# Minibinder design against RNA polymerase sigma-70

The target is RNA polymerase subunit sigma-70 from Oscillospiraceae, possibly a single domain of it.

Target sequence: MSYNIVTKEELSQLSCLNKEIKGISERIAGLKYKIKTLKYNFTKKECEEMEKEIENLVDFLFIRQKKCIDEQKKLETFIEKIPYPDLRNIFALRYINGLCWQQVAFSIGEYDESYVRKKHNAYLKKLSLK

Starting minibinder: MRRAVARRLRALKAEYQALRREYPSNRRIVSYLDIMIRLIESFIDELEAEELSVSRAERYFRLMRRALNQIIAAFD

Predicted structure:
């Protein structure tokens, strides 16, 4: 059985993908508002280009959604395979719950975020040395 | 044809709403499901106002049906 090894950057990117989906949906809504409400401010050609962009953004949204879901399952599988319960909790709080490092530390009874960050980084470094 | 697609979109919206109610503790997924529900609502409104073509609405239905199935599979 092969487990995916994720880097710190990949873990951070997974935690940010949901914001991208929201951003795409807001761009779609903005273009729809222009076409429907501000129609007379734009030429027919400009409105047709905006409708084409909406179609492209809808396609793009679902491409990113599939990637986001695939990365979320990969992340959850990675966390499940961490052999240390305290470290599993640290990774889940950071990457599933989306807490900042200070919030993660407080959630586990630590006042020093550097402690949890050092444990997190040490584990990832251990995996990369294999 | 337009009414049939609108009915299918409304049924799909209800499925997204039901899933939203099943997993309230996962804030990221709930936030995503709210985005999808609003998107379906806009497609239904536009379809019934004849501002969205039937063929585009059917395409969006298929995309959103597939997306819902992916989400459901992710929670199993």
């Amino acid at each position: 059985m092969s487990y995916n090894i994720v880097t710190k950057e990949e873990l951070s990117q997974l935690s940010c993908l949901n914001k991208e989906i929201k951003g795409i949906s807001e761009r779609i809504a903005g273009l729809k508002y222009k076409i429907k409400t501000l129609k007379y401010n734009f030429t027919k050609k400009e409105c047709e280009e905006m409708e084409k962009e909406i179609e492209n953004l809808v396609d793009f949204l679902f491409i990113r959604q599939k990637k986001c879901i695939d990365e979320q399952k990969k992340l959850e599988t990675f966390i499940e395979k961490i052999p240390y319960p305290d470290l599993r909790n640290i990774f889940a709080l950071r990457y599933i719950n989306g807490l900042c490092w200070q919030q993660v530390a407080f959630s586990i009874g630590e006042y020093d975020e550097s402690y949890v960050r050092k444990k997190h980084n040490a584990y990832l470094k251990k995996l990369s040395l294999k | 044809m337009r009414r049939a697609v609108a009915r299918r979109l409304r049924a799909l919206k209800a499925e997204y709403q039901a899933l939203r109610r099943e997993y309230p503790s996962n804030r990221r997924i709930v936030s995503y499901l709210d985005i999808m529900i609003r998107l379906i609502e806009s497609f239904i409104d536009e379809l019934e106002a004849e501002e969205l073509s039937v063929s585009r609405a059917e395409r969006y239905f298929r995309l959103m049906r597939r997306a819902l199935n992916q989400i459901i599979a992710a929670f199993d």

Every structure and outcome here comes from computational prediction, not from a lab measurement.

## The middle of helix 2

Round 1 makes L39F+E51D in the starting binder, the first template. L39, in helix 2, rests on target F62, while loop residue E51 grazes target K36. The predicted association with the target seems to hold, and the template stays. F39 meets target S25, I28 and L61 instead, and D51 has no lasting contact. The larger ring may simply trade one hydrophobic contact for others.

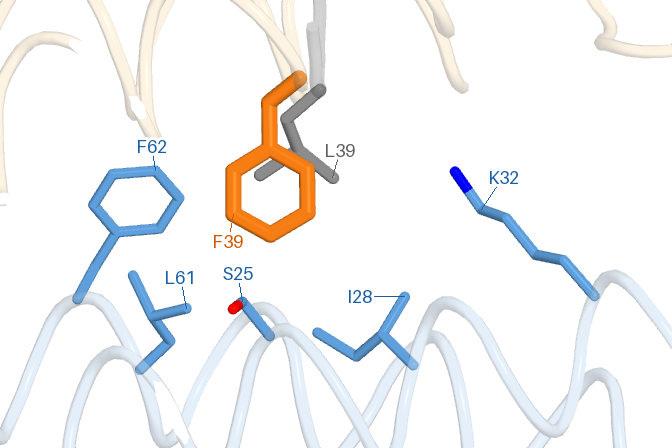
L39F near target S25, I28, K32, L61 and F62, with the old side chain gray, the new one orange and target residues blue. These views use one predicted model apiece and draw its polar contacts as dashes; a bond that most other predictions lack is treated as absent in the text.

Round 2 tries I35V+E51K+A74G. I35 lies against target I21 and K22, E51 is near target K36, and A74, in helix 3, touches target K73. The variant's predicted hold is weaker, so it is dropped. V35 no longer reaches target I21, G74 only brushes target K73, and K51 has no stable partner. Trimming two side chains probably costs packing, and glycine also favors a helix less than alanine does.

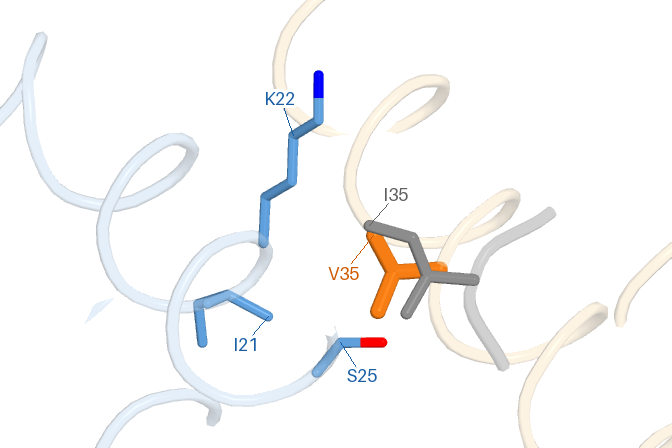
I35V with target I21, K22 and S25.

## Helix 3 and the start of helix 2

Round 3 introduces M64H+R66E in helix 3. M64 leans on target F62, and R66 has no regular target contact. For predicted binding, the pair is beneficial and becomes the template. H64 still meets target F62, and E66 remains unengaged. Elsewhere, binder N26 and R27 pick up target I96, and R28 hydrogen-bonds to target Q72. Removing a positive charge near target K66 might help, but the direct contacts do not explain the gain.

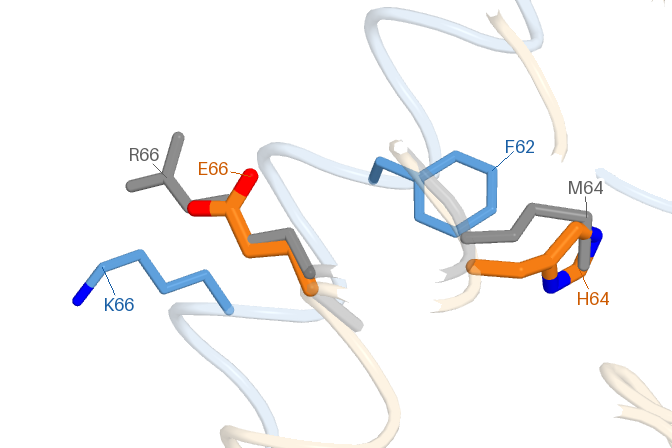
M64H+R66E with target F62 and K66.

Round 4 tests R27G+R28S+H64V. R27 contacts target I96 and N97, R28 reaches target L14, N18 and Q72, and H64 sits on target F62. As far as modelled binding goes, the combination is detrimental and is discarded. G27 loses its backbone hydrogen bond, S28 bonds to target N18 and I96 but leaves L14 and Q72, and V64 loses touch with the target. The shorter side chains together probably cover too little surface.

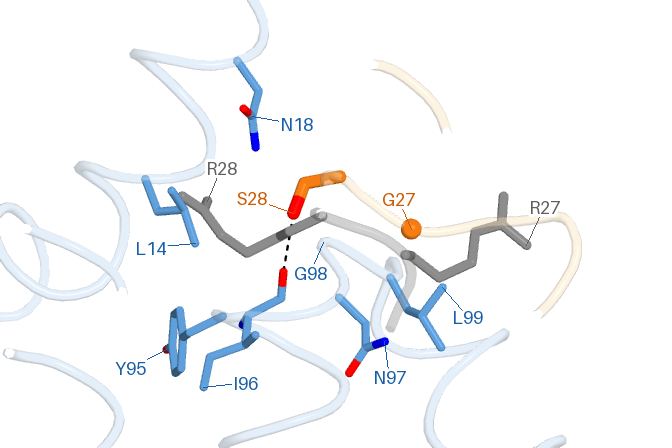
R27G+R28S with target L14, N18 and Y95 through L99.

Round 5 makes S25I+H64Q. S25, in the loop before helix 2, skims target I96 and N97, while H64 contacts target F62. The predicted association deteriorates sharply, and the template is kept. The binder can no longer be placed on the target with confidence, so there are no contacts to explain the loss.

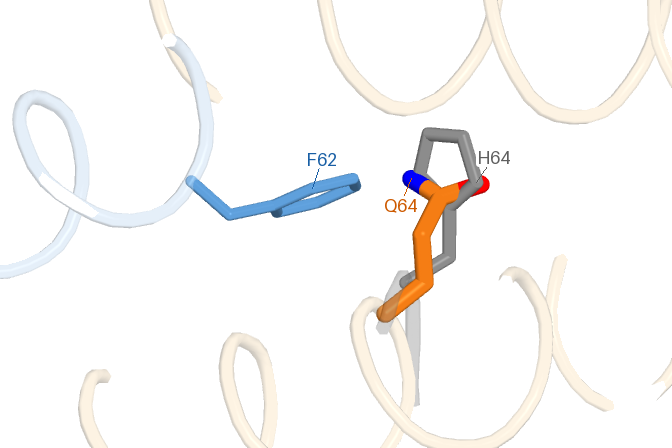
H64Q with target F62.

Round 6 tries Y32F+S42L in helix 2. Y32 lies on target I21, Q65 and I69 and hydrogen-bonds to Q65; S42 hydrogen-bonds to target K32. The computed hold is essentially unchanged, and neither change is kept. F32 retains the packing without the hydroxyl, and L42 settles against target A29 and K32. Either the two hydrogen bonds matter little or the added nonpolar contact offsets them.

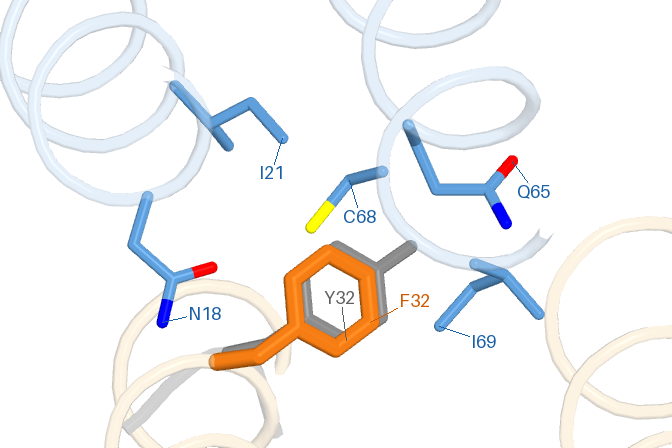
Y32F with target N18, I21, Q65, C68 and I69.

Round 7 brings H64A+A67I+I71M to helix 3. H64 and A67 both touch target F62, and I71 touches target I69. For predicted binding, the set is neutral and is not adopted. A64 nearly leaves target F62, I67 spreads over target F62, Q65 and K66, and M71 stays on target I69. Extra bulk at 67 may make up for the loss at 64.

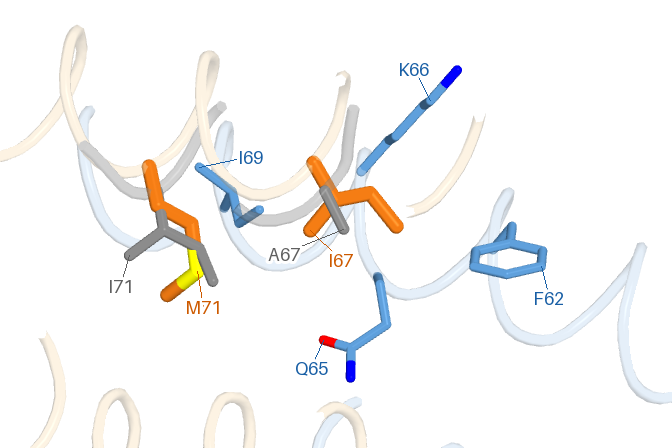
A67I+I71M with target F62, Q65, K66 and I69.

## Around target N18 and Q65

Round 8 makes R28S+S31L+Y32Q in helix 2. R28 spans target L14, N18 and Q72, S31 barely reaches target N18, and Y32 contacts target I21, Q65 and I69. As far as predicted binding goes, the trio is beneficial and becomes the template. S28 hydrogen-bonds to target N18, and L31 packs against the same residue. Q32 bonds to both target N18 and Q65 while still touching I21. A glutamine amide can donate and accept hydrogen bonds, which plausibly suits this pair of target amides. R28S was also in the weaker round 4 variant, so the gain may owe more to positions 31 and 32.

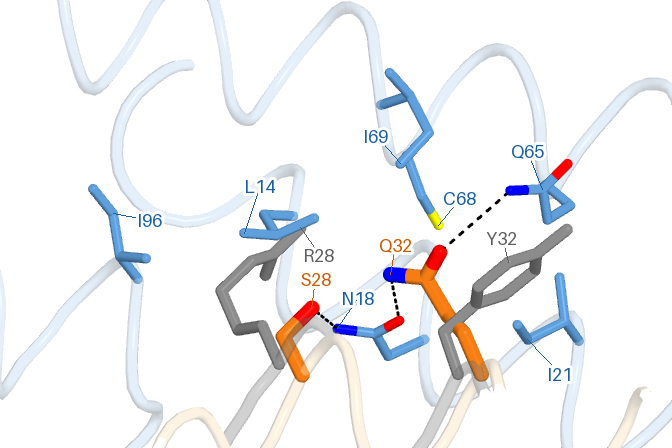
R28S+Y32Q with target L14, N18, I21, Q65, C68, I69 and I96.

Round 9 tests I35L+R59Q+A74R. I35 now covers target I21, K22 and S25. In helix 3, R59 forms a salt bridge with target D59, and A74 lightly touches target I69, K73 and E76. The modelled association worsens greatly, and the changes are dropped. L35 keeps only target I21, Q59 loses the salt bridge, and R74 gains one with target E76. The new charge pair apparently cannot repay the other losses. As in round 2, replacing isoleucine at 35 shrinks its footprint, suggesting that its branching matters.

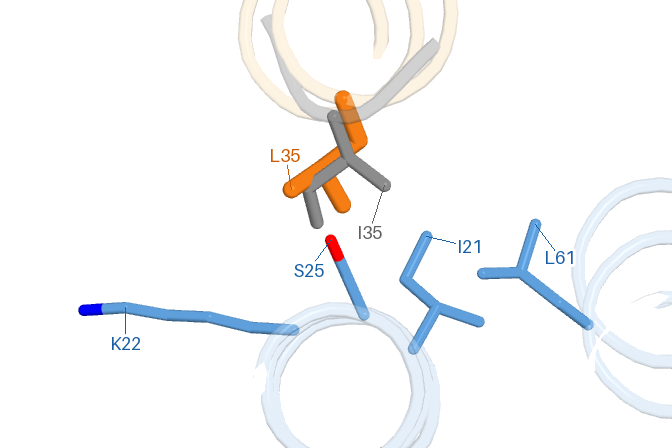
I35L with target I21, K22, S25 and L61.

Round 10 tries L31V+Q32Y+R56M. L31 rests on target N18, Q32 bridges target N18 and Q65, and R56, in helix 3, pairs with target E55. The variant's predicted hold is much weaker, so the template stays. V31 still touches target N18, but Y32 lies on target I21 and C68 with neither hydrogen bond. Uncharged M56 touches target E55 without a salt bridge. Losing these polar links together is the likely cause.

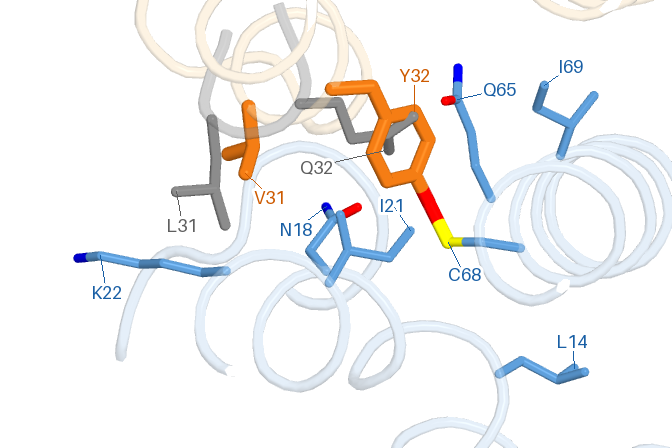
L31V+Q32Y with target L14, N18, I21, K22, Q65, C68 and I69.

## The target's N97 region and the F62 patch

Round 11 makes R27G+I71M. R27 lies along target N97 and L99 and hydrogen-bonds to target Q103; I71 touches target I69. For computed binding, the pair is neutral and is set aside. G27 only grazes target I96 and N97, and M71 shifts to target Q65. The arginine side chain seems dispensable in this template. Binder Q32 also loses its bond to target N18, so that bond alone may not be decisive.

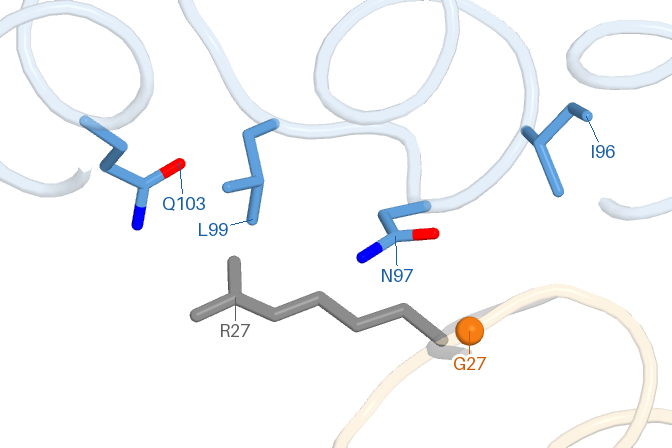
R27G with target I96, N97, L99 and Q103.

Round 12 introduces S25R+R27K+R59K. S25 skims target N97, R27 contacts target N97, L99 and Q103, and R59 pairs with target D59. As far as predicted binding goes, the set is neutral, and the template remains. R25 makes little contact, while K27 touches target N97 and G98 and forms a backbone hydrogen bond with target I96. K59 preserves the salt bridge, suggesting that either positive side chain serves there.

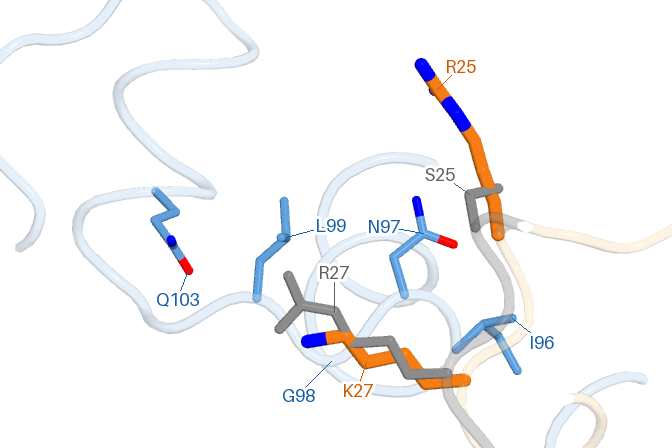
S25R+R27K with target I96, N97, G98, L99 and Q103.

Round 13 tests L63Y+A67R, two helix 3 positions that lie against target F62. The predicted association seems to deteriorate, and the pair is dropped. Y63 keeps target F62 and hydrogen-bonds to target D59. R67 reaches target F62, Q65, K66 and I69, adding hydrogen bonds as well. Despite these contacts, large polar groups may be costly to bury around an aromatic ring, and R67 brings positive charge close to target K66.

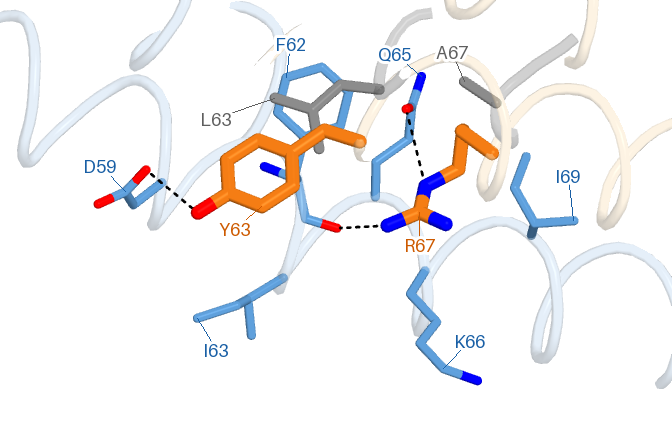
L63Y+A67R with target D59, F62, I63, Q65, K66 and I69.

Round 14 makes S25D+S28Y. S25 hardly touches target N97, and S28 hydrogen-bonds to target N18. The variant's predicted hold is stronger, and it becomes the template. D25 stays peripheral. Y28 contacts target L14, S15, N18, I96, N97 and G98, hydrogen-bonds to target S15, and forms a backbone hydrogen bond with target N97. The broad ring probably helps by spanning a target helix and the nearby loop, although it is not tested apart from S25D.

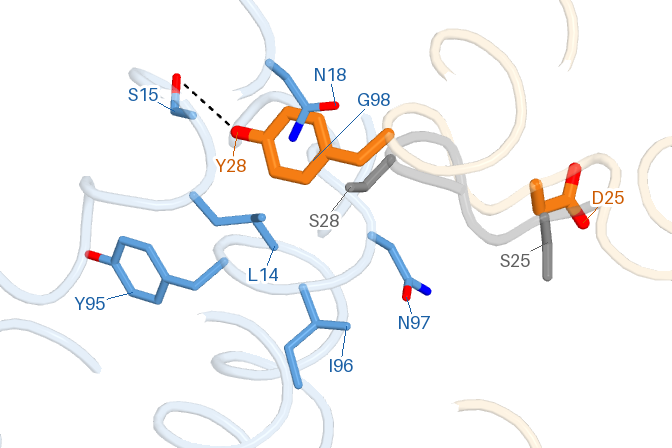
S25D+S28Y with target L14, S15, N18 and Y95 through G98.

Round 15 tries R27G+H64A. R27 now hydrogen-bonds to the backbone of target N97 and G98 and lies on target G98 and L99; H64 touches target F62. For modelled binding, the pair is detrimental and is discarded. G27 loses both bonds, while A64 still reaches target F62. Each change appeared earlier in a neutral round, so context seems to matter: R27 may contribute more with Y28 beside it.

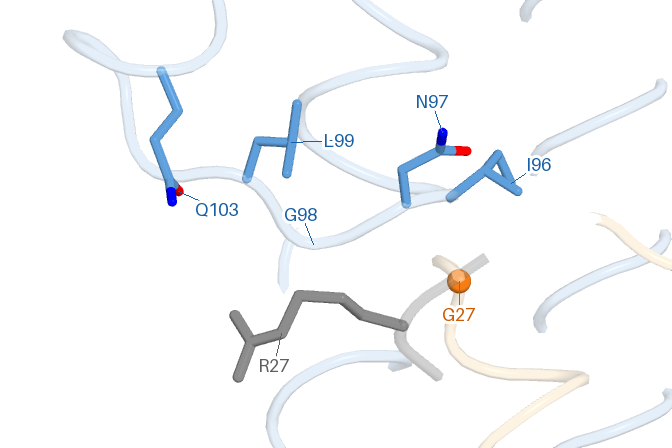
R27G with target I96, N97, G98, L99 and Q103.

Round 16 tests N26I+L63K+F75T. Loop residue N26 rests on target N97, L63 on target F62, and F75, in helix 3, brushes target Q72. As far as predicted binding goes, the set is strongly detrimental, and the template stays. I26 only grazes target I96, T75 has no lasting contact, and K63 remains on target F62. Binder R27 loses its backbone bond to target N97, and Q32 its bond to target Q65. A disturbed loop and a charge beside the aromatic ring could both contribute.

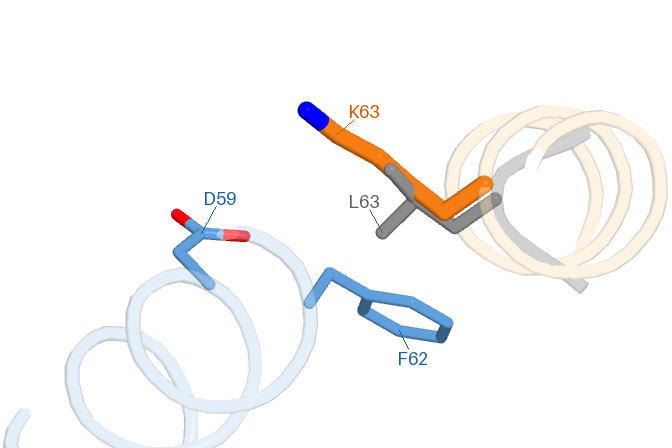
L63K with target D59 and F62.

Round 17 makes N26D+Y28F+R56I. N26 touches target N97, Y28 spans the site from target S15 to N97, and R56 pairs with target E55. The computed association falls off steeply, and the changes are dropped. D26 hydrogen-bonds to target Q72 but sits near the like-charged target E76. F28 keeps most of the packing but loses the bonds to target S15 and N97, and I56 gives up the salt bridge. Repulsion and lost polar contacts probably add up.

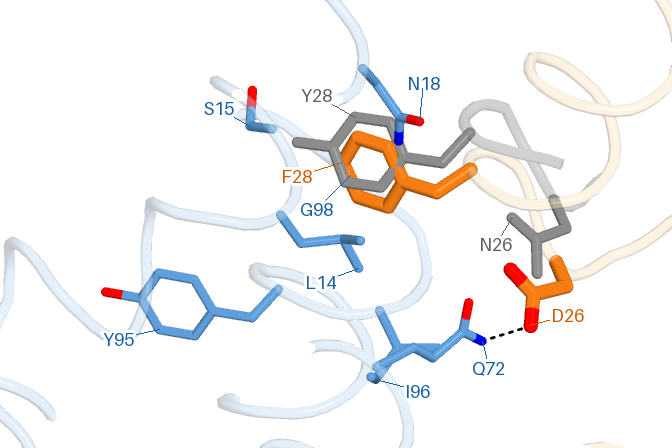
N26D+Y28F with target L14, S15, N18, Q72, Y95, I96 and G98.

Round 18 tries L31M+M36R in helix 2. L31 lies on target N18 and K22, and M36 on target F62 and Q65. The variant's predicted hold is far weaker, so the template stays. M31 keeps only target K22, while R36 retains both partners and hydrogen-bonds to target Q65. Farther away, binder N26 and R27 lose their links to target N97, and Y28 its bond to target S15. A charge in the hydrophobic patch, or poorer packing at 31, may shift helix 2.

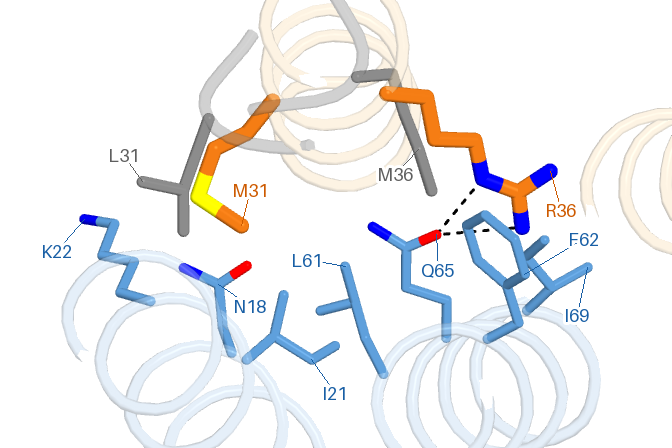
L31M+M36R with target N18, I21, K22, L61, F62, Q65 and I69.

## The final design and what the target wants

The best design is the round 14 template, carrying S25D+R28Y+S31L+Y32Q+M64H+R66E. It is predicted to bind far better than the starting binder, with a confidently modelled interface.

Final sequence: MRRAVARRLRALKAEYQALRREYPDNRYIVLQLDIMIRLIESFIDELEAEELSVSRAERYFRLHREALNQIIAAFD

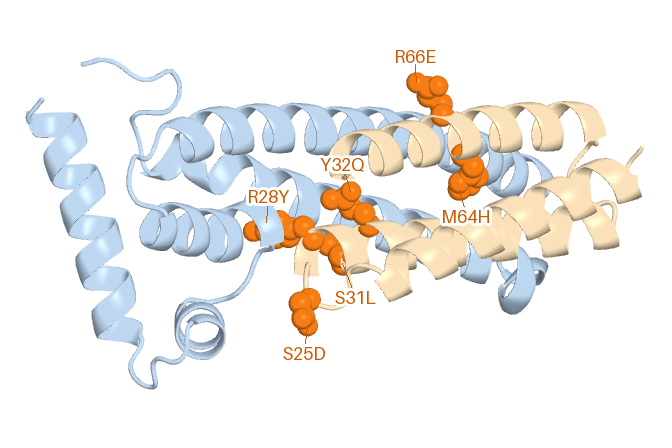
The final complex, with the target pale blue, the binder pale orange and side chains that differ from the start as orange spheres.

Most positions were changed in combination, so their individual roles are inferred. Near the start of helix 2, the predictions favor tyrosine at 28, bridging target S15 and the N97 loop, with N26 and R27 alongside. They also favor leucine at 31 against target N18 and K22, glutamine at 32 between target N18 and Q65, and isoleucine at 35 over target I21, K22 and S25.

Around target V58 and F62, the predictions favor a largely nonpolar surface, supplied by binder M36, L39, F43, Y60, L63 and A67, with H64 beside them. Complementary charges line this patch: binder R56 and R59 face target E55 and D59, and binder E46 and E51 face target K32 and K36.

The predictions argue against charged residues at 36, 63 or 67, an acid at 26 near target E76, and loss of the positive charge at 56 or 59. Extra contacts do not appear to help when they come at the cost of the packing and polar links already in place.